Changing an antibody against an archaeal UPF0248 protein

The target is UPF0248 protein HZB03_02475 from a Candidatus Woesearchaeota archaeon.

Target sequence: MQPIRELLSKIMWDPNENPELYSIFYLDRIKNKLAEVTFEDIISISENFMLITHDDEQVDIPLHRVREVRCEGKLIWQRPKSEMD

Starting antibody Fv, with heavy chain (HC) and light chain (LC) each numbered sequentially: VH: DVQLQESGPSLVKPSQTLSLTCSVTGDISSSFILSWIRKFPGNRLEYMGFVKRKGITYYNPSLKSRISITRDTSKNQYYLDLNSVTTEDTATYYCANLRDGYWGQGTLVTVSA VL: DIVLTQSPATLSVTPGNSVSLSCRASQSILKVLHWYQQKSHESPRLLIKYGSSLMSGIPSRFSGSGSGTDFTLSINSVETEDFGMYFCQQGYSDPYTFGGGTKLEIK

Computed backbone of the complex, before any changes:
Amino acid sequence: MQPIRELLSKIMWDPNENPELYSIFYLDRIKNKLAEVTFEDIISISENFMLITHDDEQVDIPLHRVREVRCEGKLIWQRPKSEMD
Amino acid sequence: DVQLQESGPSLVKPSQTLSLTCSVTGDISSSFILSWIRKFPGNRLEYMGFVKRKGITYYNPSLKSRISITRDTSKNQYYLDLNSVTTEDTATYYCANLRDGYWGQGTLVTVSA
Amino acid sequence: DIVLTQSPATLSVTPGNSVSLSCRASQSILKVLHWYQQKSHESPRLLIKYGSSLMSGIPSRFSGSGSGTDFTLSINSVETEDFGMYFCQQGYSDPYTFGGGTKLEIK
């Protein structure tokens, strides 16, 4: 399983990828469920965080909270079970 | 099929605001991002920031207290304001869409008393 | 900020010969390194995106390689229209940064 940081960079910059087709799902610790973000809502990505817009607020999401990435609704990346704990 | 063109003054006095417009023509996607980049004398390039079509912005921390990037989607125009300029802001300014490699022709702005 | 160091600063070549231009990053940027050509009085032209992906309309004599910290732009059989400045740019981490450039000139 490739690292999430590498996958996000590939989707953003590889000319064979279209970021508009992808959704990122992260664990919202307050609601204890997955929340969806698209590349349109990403402001910046650092080594360990992504800064996103959520409900008109800027939120800094640790990349280790990312659980799934889907392309056109189909699961293409999932955090290994061993890394969730 | 996408063209970008910078416009604005070529001479700005120190302490004033440098204001530029990027006019975009052609069919752009909803995920279009407009960036500003400047090239100093001596060929050093600096990324300044971007604005997305829905208004989300990013600014280089080196400029964040002085820079504003905005847009008017009805005119398909994007704007750069750089406050409190000094002679060190003399550069050629470009607007660009970096993902697809579209660049304007560039406009030289000289900051001089 | 991520520093990109390009070498050599100037590279003199006879048309028909091949060259390689180096870009070294101060930390790993994975494959998120782009190559531009800029001729006098022109805007930058994107040649190679994401380390090795050749942009549409760019001649196949251009190629990019590398990952992590060390990147190379190769020009096979240089043509007279290839002379000019070449810049690398990282899109891995904000703010994006550019290398200082390599001038490719006729020998």

All structures and binding outcomes here are computed predictions, and none comes from an assay.

Problem 1. Is the variant with HC I56L and LC Y96N predicted to bind more strongly than the starting design?

Solution. No, it is predicted to be much weaker. HC Ile56 originally rests against target Asp41, and LC Tyr96 against target Trp13. The variant has no reliable modelled pose. Losing an aromatic neighbor of the tryptophan may hurt, but either change could be responsible.

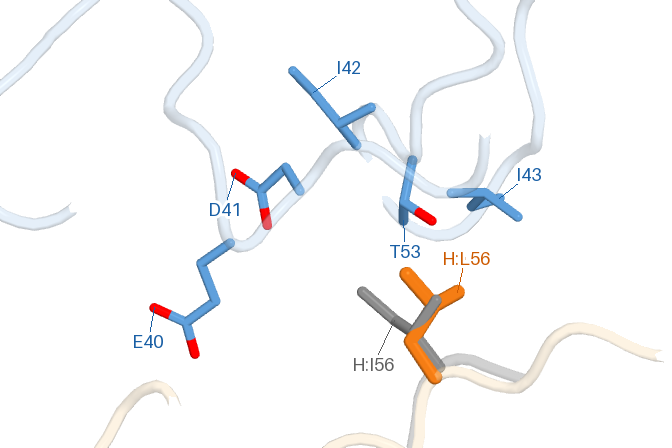
HC I56L overlaid on the earlier pose near target Asp41 and Ile43, with the old side chain gray, the new one orange and target residues blue. In every panel, a dashed line is a polar contact in that particular model; the discussion ignores those that don't recur across predictions.

Problem 2. True or false: HC R99I with LC Y92W is predicted to favor binding relative to the parent sequence, the best design so far.

Solution. False; the pair strongly disfavors predicted binding and leaves the pose uncertain. HC Arg99, in CDR-H3, hydrogen bonds to the backbone of target Met12 and Glu17 and touches Pro19. Isoleucine's side chain cannot make such bonds. LC Tyr92 lies against target Arg5 and bonds to it through its own backbone, an arrangement the bulkier tryptophan might disturb.

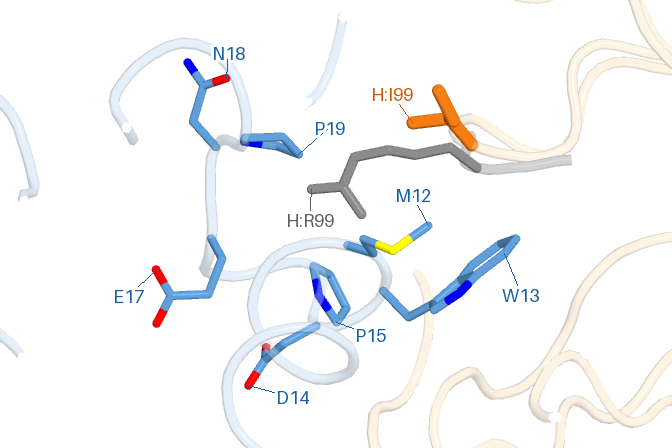
HC R99I overlaid on the parent pose beside target Met12, Glu17 and Pro19.

Problem 3. True or false: the variant with HC R99H and LC Y50R is predicted to bind less tightly than the parent sequence.

Solution. True, far less tightly, with no dependable pose. Histidine lacks the reach of HC Arg99. LC Tyr50 covers target Lys10, Trp13 and Asp14, so arginine there removes a broad ring and may bring a positive charge near the lysine.

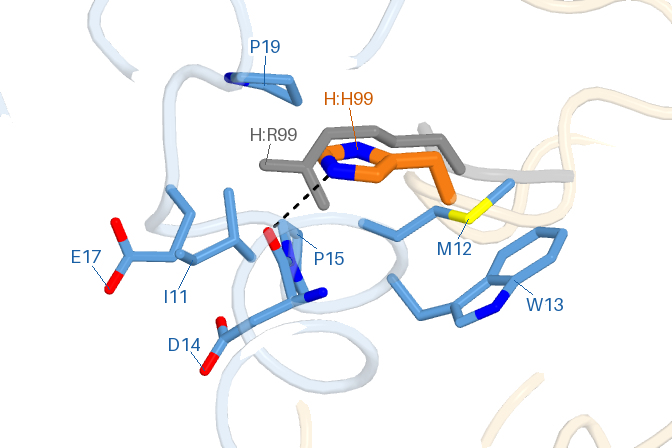
HC R99H near target Met12, Trp13 and Glu17.

Problem 4. Is the HC R99V variant a stronger predicted binder?

Solution. No, this change alone makes predicted binding much weaker, and no convincing pose emerges. Valine is short and nonpolar, so it probably cannot replace the arginine's bonds to the backbone of target Met12 and Glu17.

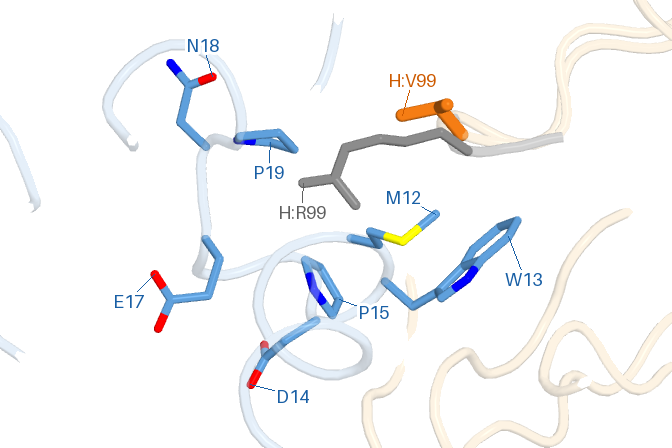
HC R99V overlaid on the parent pose near target Met12, Glu17 and Pro19.

Problem 5. True or false: HC S31R with LC V32L is expected to favor binding.

Solution. False; predicted binding falls sharply, and the pose is unresolved. In the parent sequence, HC Ser31 hydrogen bonds to target Glu20, and LC Val32 sits against target Trp13. Arginine could in principle pair with the glutamate, but both replacements are larger and either may crowd the interface.

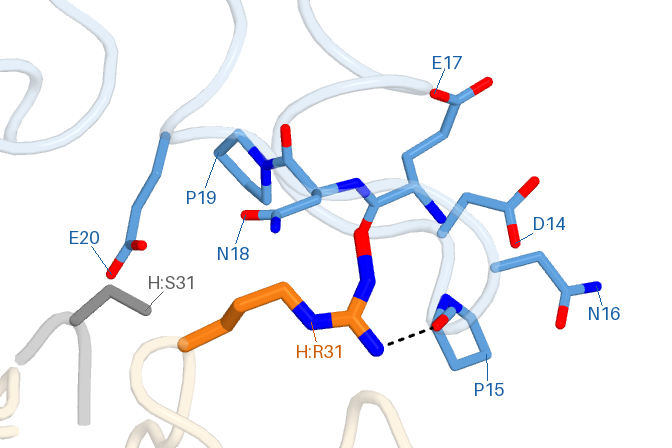
HC S31R near target Pro19 and Glu20.

Problem 6. True or false: the HC I56V variant is predicted to bind less tightly than the parent sequence.

Solution. True, by a large margin. This CDR-H2 position trades its contact with target Asp41 for Ile43 and Thr53, while HC Ser29 loses its hydrogen bond to target Glu20. The antibody may settle differently, though these contacts do not fully explain such a cost for one methyl group.

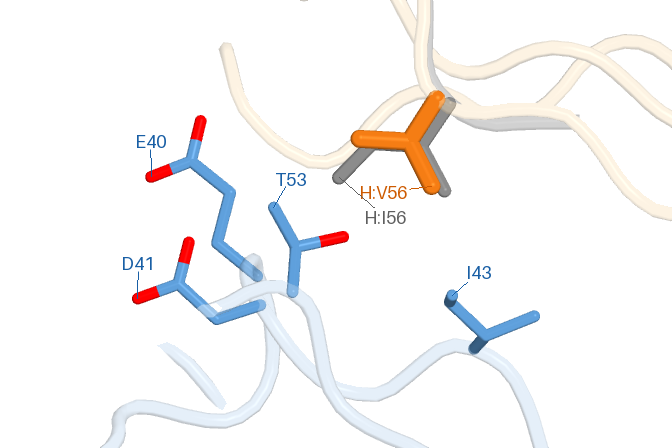
HC I56V among target Asp41, Ile43 and Thr53.

Problem 7. Is the variant with HC I56P and HC R99D a stronger predicted binder?

Solution. No, it is much weaker in the prediction, which finds no trustworthy pose. Proline may distort CDR-H2 where HC Ile56 meets target Asp41. Aspartate at HC 99 reverses the charge and cannot donate hydrogen bonds to the target's backbone carbonyls.

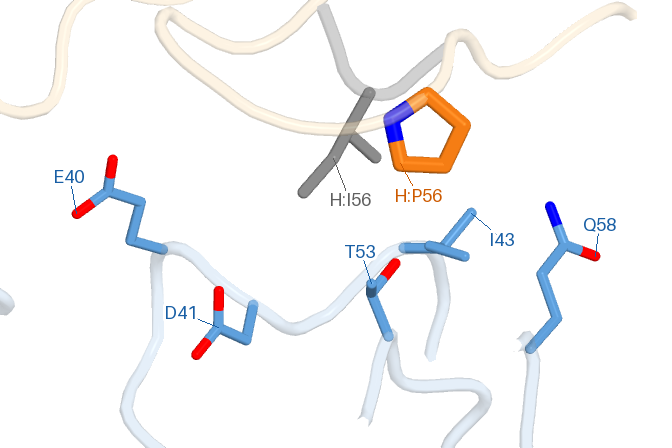
HC I56P overlaid on the parent pose near target Asp41, Ile43 and Thr53.

Problem 8. True or false: HC R99M is predicted to favor binding.

Solution. False; it heavily disfavors predicted binding and gives no settled pose. Methionine keeps much of arginine's length and flexibility but lacks its guanidinium group. That suggests the charged, hydrogen-bonding tip matters beside target Met12 and Glu17.

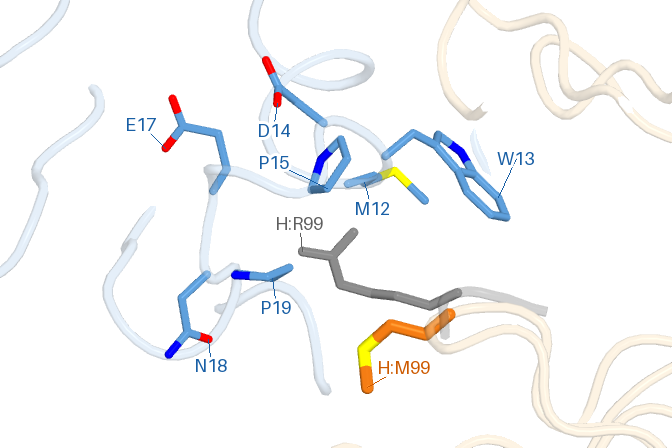
HC R99M overlaid on the parent pose beside target Met12, Glu17 and Pro19.

Problem 9. True or false: the variant with LC K49R and LC S53G is predicted to bind less tightly than the parent sequence.

Solution. False; it is predicted to bind more tightly, and both changes enter the parent sequence. At framework position LC 49, lysine only leans on target Trp13, whereas arginine also hydrogen bonds to its backbone and reaches Pro15. LC Ser53 touches that proline, but glycine hardly does. Glycine may make room or relax the loop, although this trial cannot divide the credit.

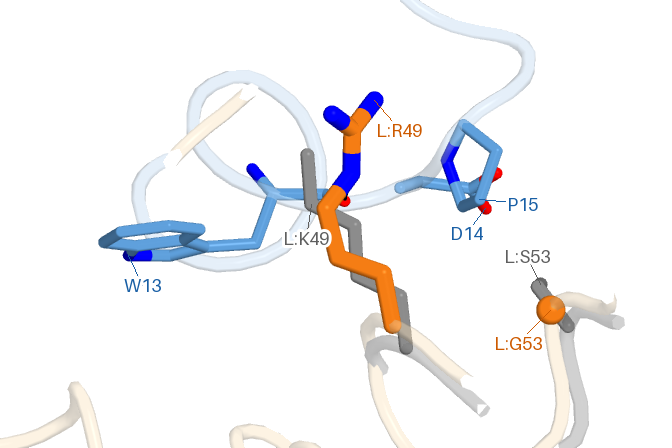
LC K49R and LC S53G beside target Trp13, Asp14 and Pro15.

Problem 10. Is the variant with HC R99A and LC Y50R a stronger predicted binder?

Solution. No, it is predicted to be far weaker and cannot be placed reliably. In the updated parent sequence, HC Arg99 lies against target Trp13 and Pro19, a surface alanine is probably too small to cover. The LC change also removes the ring spanning target Lys10, Trp13 and Asp14.

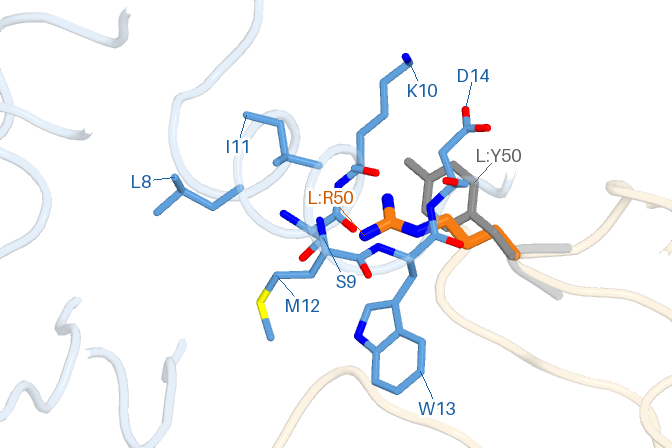
LC Y50R overlaid on the parent pose near target Lys10, Trp13 and Asp14.

Problem 11. True or false: HC Y58F with LC R49K is expected to favor binding.

Solution. False; predicted binding is essentially unaffected, and the parent sequence stays. Either ring at HC 58 only grazes target Ile43. LC Lys49 keeps the contacts with target Trp13 and Pro15 but loses the backbone hydrogen bond. That bond therefore seems dispensable and may not explain the gain in trial 9.

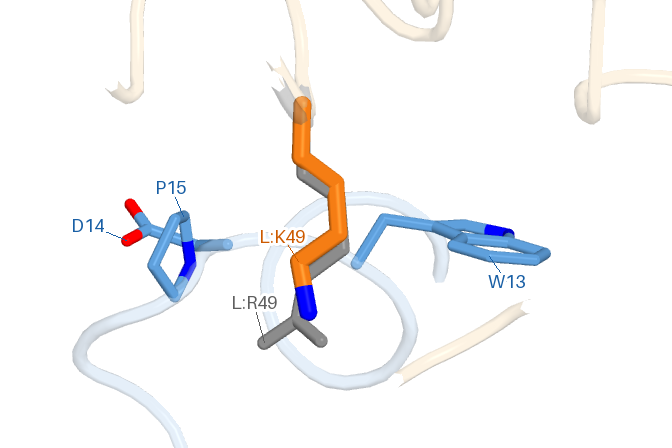
LC R49K beside target Trp13 and Pro15.

Problem 12. True or false: the variant with HC R99Y and LC R49N is predicted to bind less tightly than the parent sequence.

Solution. True, much less tightly, and its pose is uncertain. Both arginines flank target Trp13. A rigid tyrosine may fit poorly between Trp13 and Pro19, while the short asparagine may lose LC Arg49's contact with Pro15.

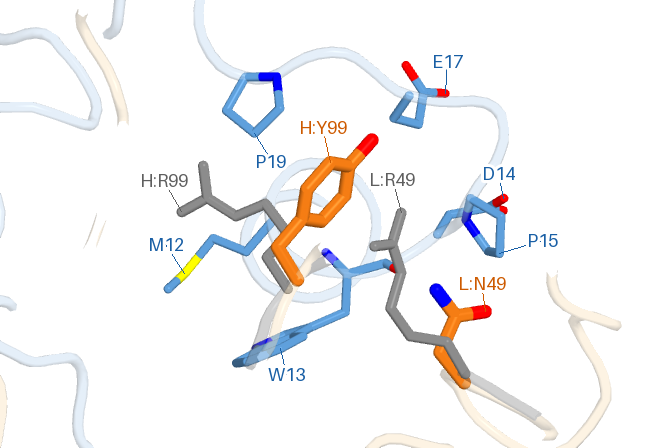
HC R99Y and LC R49N overlaid on the parent pose around target Trp13, Pro15 and Pro19.

Problem 13. Is the variant with HC R99I and LC G91N a stronger predicted binder?

Solution. No, it is a far weaker one. HC Ile99 scarcely reaches target Trp13 and loses Pro19. LC Gly91's backbone hydrogen bond to Trp13 gives way to simple contact from asparagine, and LC Tyr96 loses touch with Trp13 too. Together, the changes appear to disrupt the tryptophan's pocket.

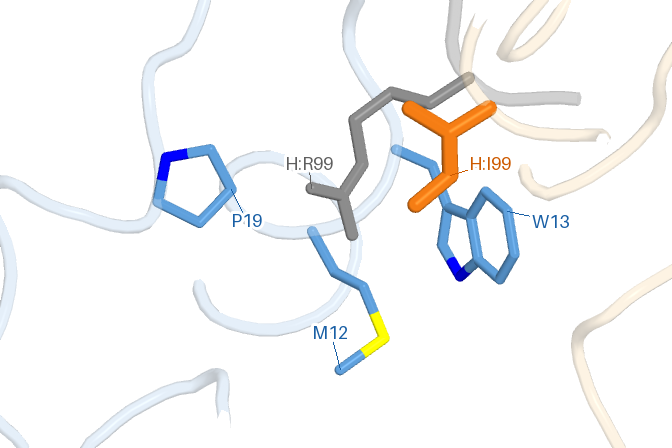
HC R99I near target Met12, Trp13 and Pro19.

Problem 14. True or false: LC V32T with LC D94I is predicted to favor binding.

Solution. True, predicted binding improves, and both changes are carried forward. Threonine, shaped much like valine, keeps LC 32 against target Trp13. LC Ile94, in CDR-L3, still touches target Ser44 but gives up the aspartate's hydrogen bond. The contacts show no clear gain, though shedding a negative charge near a stretch containing target Glu40, Asp41 and Glu47 might help.

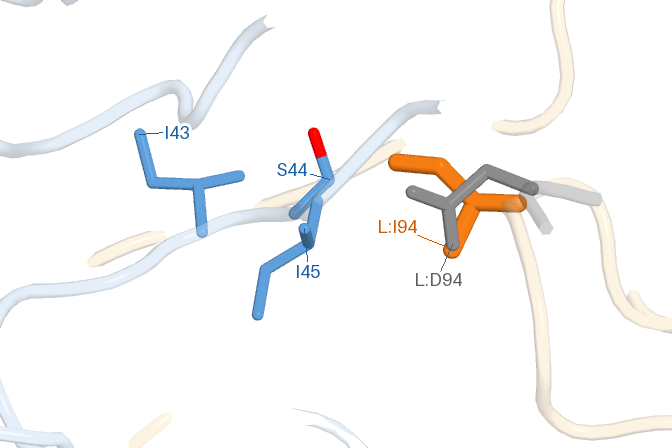
LC D94I beside target Ile43, Ser44 and Ile45.

Problem 15. True or false: the LC I94N variant is predicted to bind less tightly than the parent sequence.

Solution. False; it is predicted to bind more tightly, so LC Asn94 joins the parent sequence. Like isoleucine, asparagine rests on target Ser44, and HC Tyr58 now makes contact with target Ile43. An uncharged side chain without isoleucine's branching next to the backbone may sit more easily on this strand.

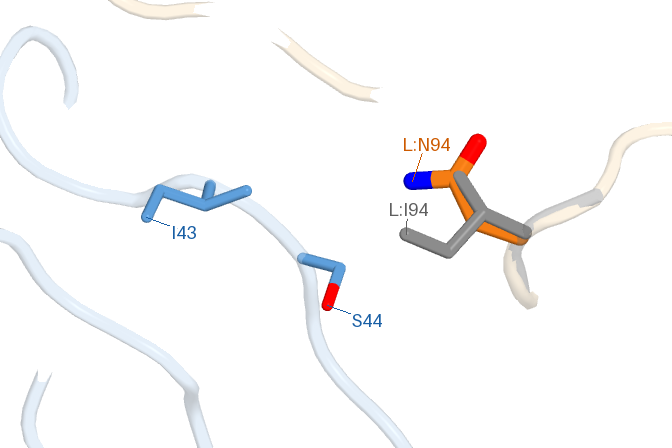
LC I94N next to target Ile43 and Ser44.

Problem 16. Is the LC L30N variant a stronger predicted binder?

Solution. No, predicted binding is much weaker, with no credible pose. LC Leu30, in CDR-L1, lies on target Arg5 and Glu6 in a helix. Both are charged, but their side chains have hydrocarbon stems that leucine probably covers better than the polar asparagine.

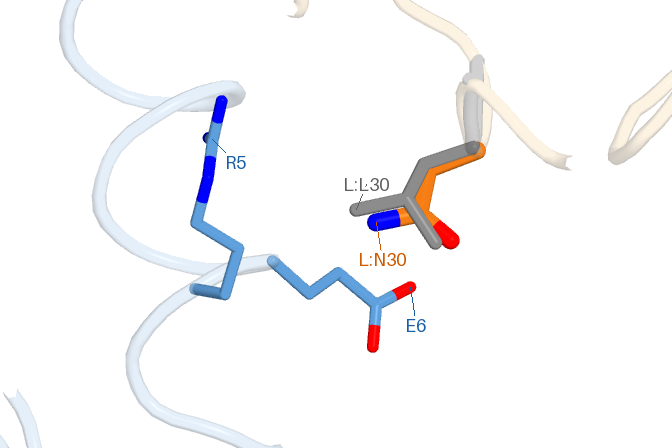
LC L30N overlaid on the parent pose beside target Arg5 and Glu6.

Problem 17. True or false: HC I56V with LC R49L is expected to favor binding.

Solution. False; predicted binding is about level, and neither change is kept. HC 56 shifts from target Ile43 to Thr53. LC Leu49 loses the hydrogen bond but still touches target Trp13 and Pro15. Elsewhere, the backbone of HC Ser30 bonds to target Glu20, HC Lys52 touches Glu40, and HC Leu98 meets Trp13. These additions may offset the losses, and the cost of HC I56V in trial 6 seems to depend on context.

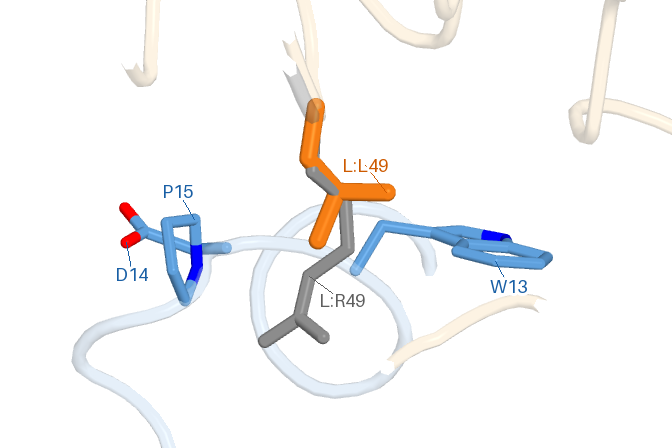
LC R49L beside target Trp13 and Pro15.

Problem 18. True or false: the variant with LC T32P and LC N94L is predicted to bind less tightly than the parent sequence.

Solution. False; predicted binding is roughly equal, so the parent sequence stands. LC Pro32 keeps target Trp13 and adds Ser9, while LC Leu94 stays on target Ser44. HC Arg99 gains a hydrogen bond to the backbone of target Asp14, but HC Tyr58 loses Ile43. The gains and losses may cancel.

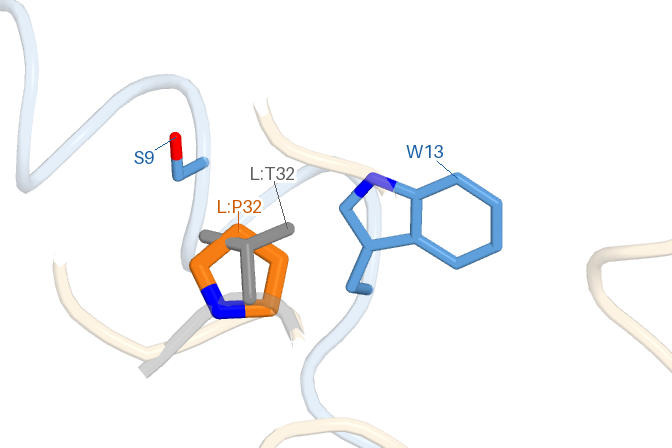
LC T32P beside target Ser9 and Trp13.

The best design overall comes from trial 15 and carries LC V32T, K49R, S53G and D94N. It is predicted to bind far better than the start, with a confidently modelled interface.

Final sequence: VH: DVQLQESGPSLVKPSQTLSLTCSVTGDISSSFILSWIRKFPGNRLEYMGFVKRKGITYYNPSLKSRISITRDTSKNQYYLDLNSVTTEDTATYYCANLRDGYWGQGTLVTVSA VL: DIVLTQSPATLSVTPGNSVSLSCRASQSILKTLHWYQQKSHESPRLLIRYGSGLMSGIPSRFSGSGSGTDFTLSINSVETEDFGMYFCQQGYSNPYTFGGGTKLEIK

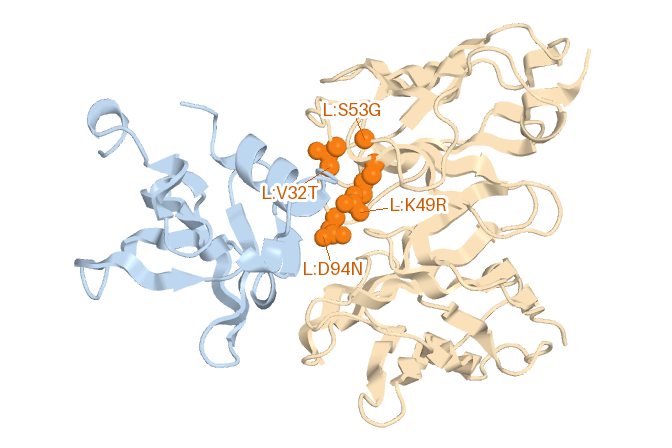
The final complex, with the target pale blue, the antibody pale orange and the changed side chains as orange spheres.

The predictions favor a binder that encloses target Trp13. LC His34, Tyr50 and Tyr96 supply rings, LC Gly91 supplies a backbone hydrogen bond, and a compact residue such as threonine suits LC 32. LC 49 accepts arginine, lysine or leucine against target Trp13 and Pro15, in designs with glycine at LC 53.

The clearest preference is arginine at HC 99, which touches target Trp13 and Pro19 and bonds to the backbone of Met12 and Glu17. Every variant replacing it has much weaker predicted binding, including valine and methionine on their own.

Around this center, the predictions favor leucine at LC 30 against target Arg5 and Glu6, and uncharged asparagine at LC 94 against Ser44. Isoleucine is the safer choice at HC 56, joining HC Tyr58 on target Ile43. The best design also keeps LC Tyr92 on target Arg5 and HC Ser31 bonded to Glu20. Two lysines, never varied, face an acidic stretch of the target: HC Lys52 bonds to the backbone of Phe39, Glu40 and Ile42, and HC Lys54 forms a salt bridge with Asp41.

The predictions argue most directly against replacing HC Arg99 or putting asparagine at LC 30. Removing the tyrosines around target Trp13, or enlarging LC Gly91, also looks risky, though those changes appear only alongside others.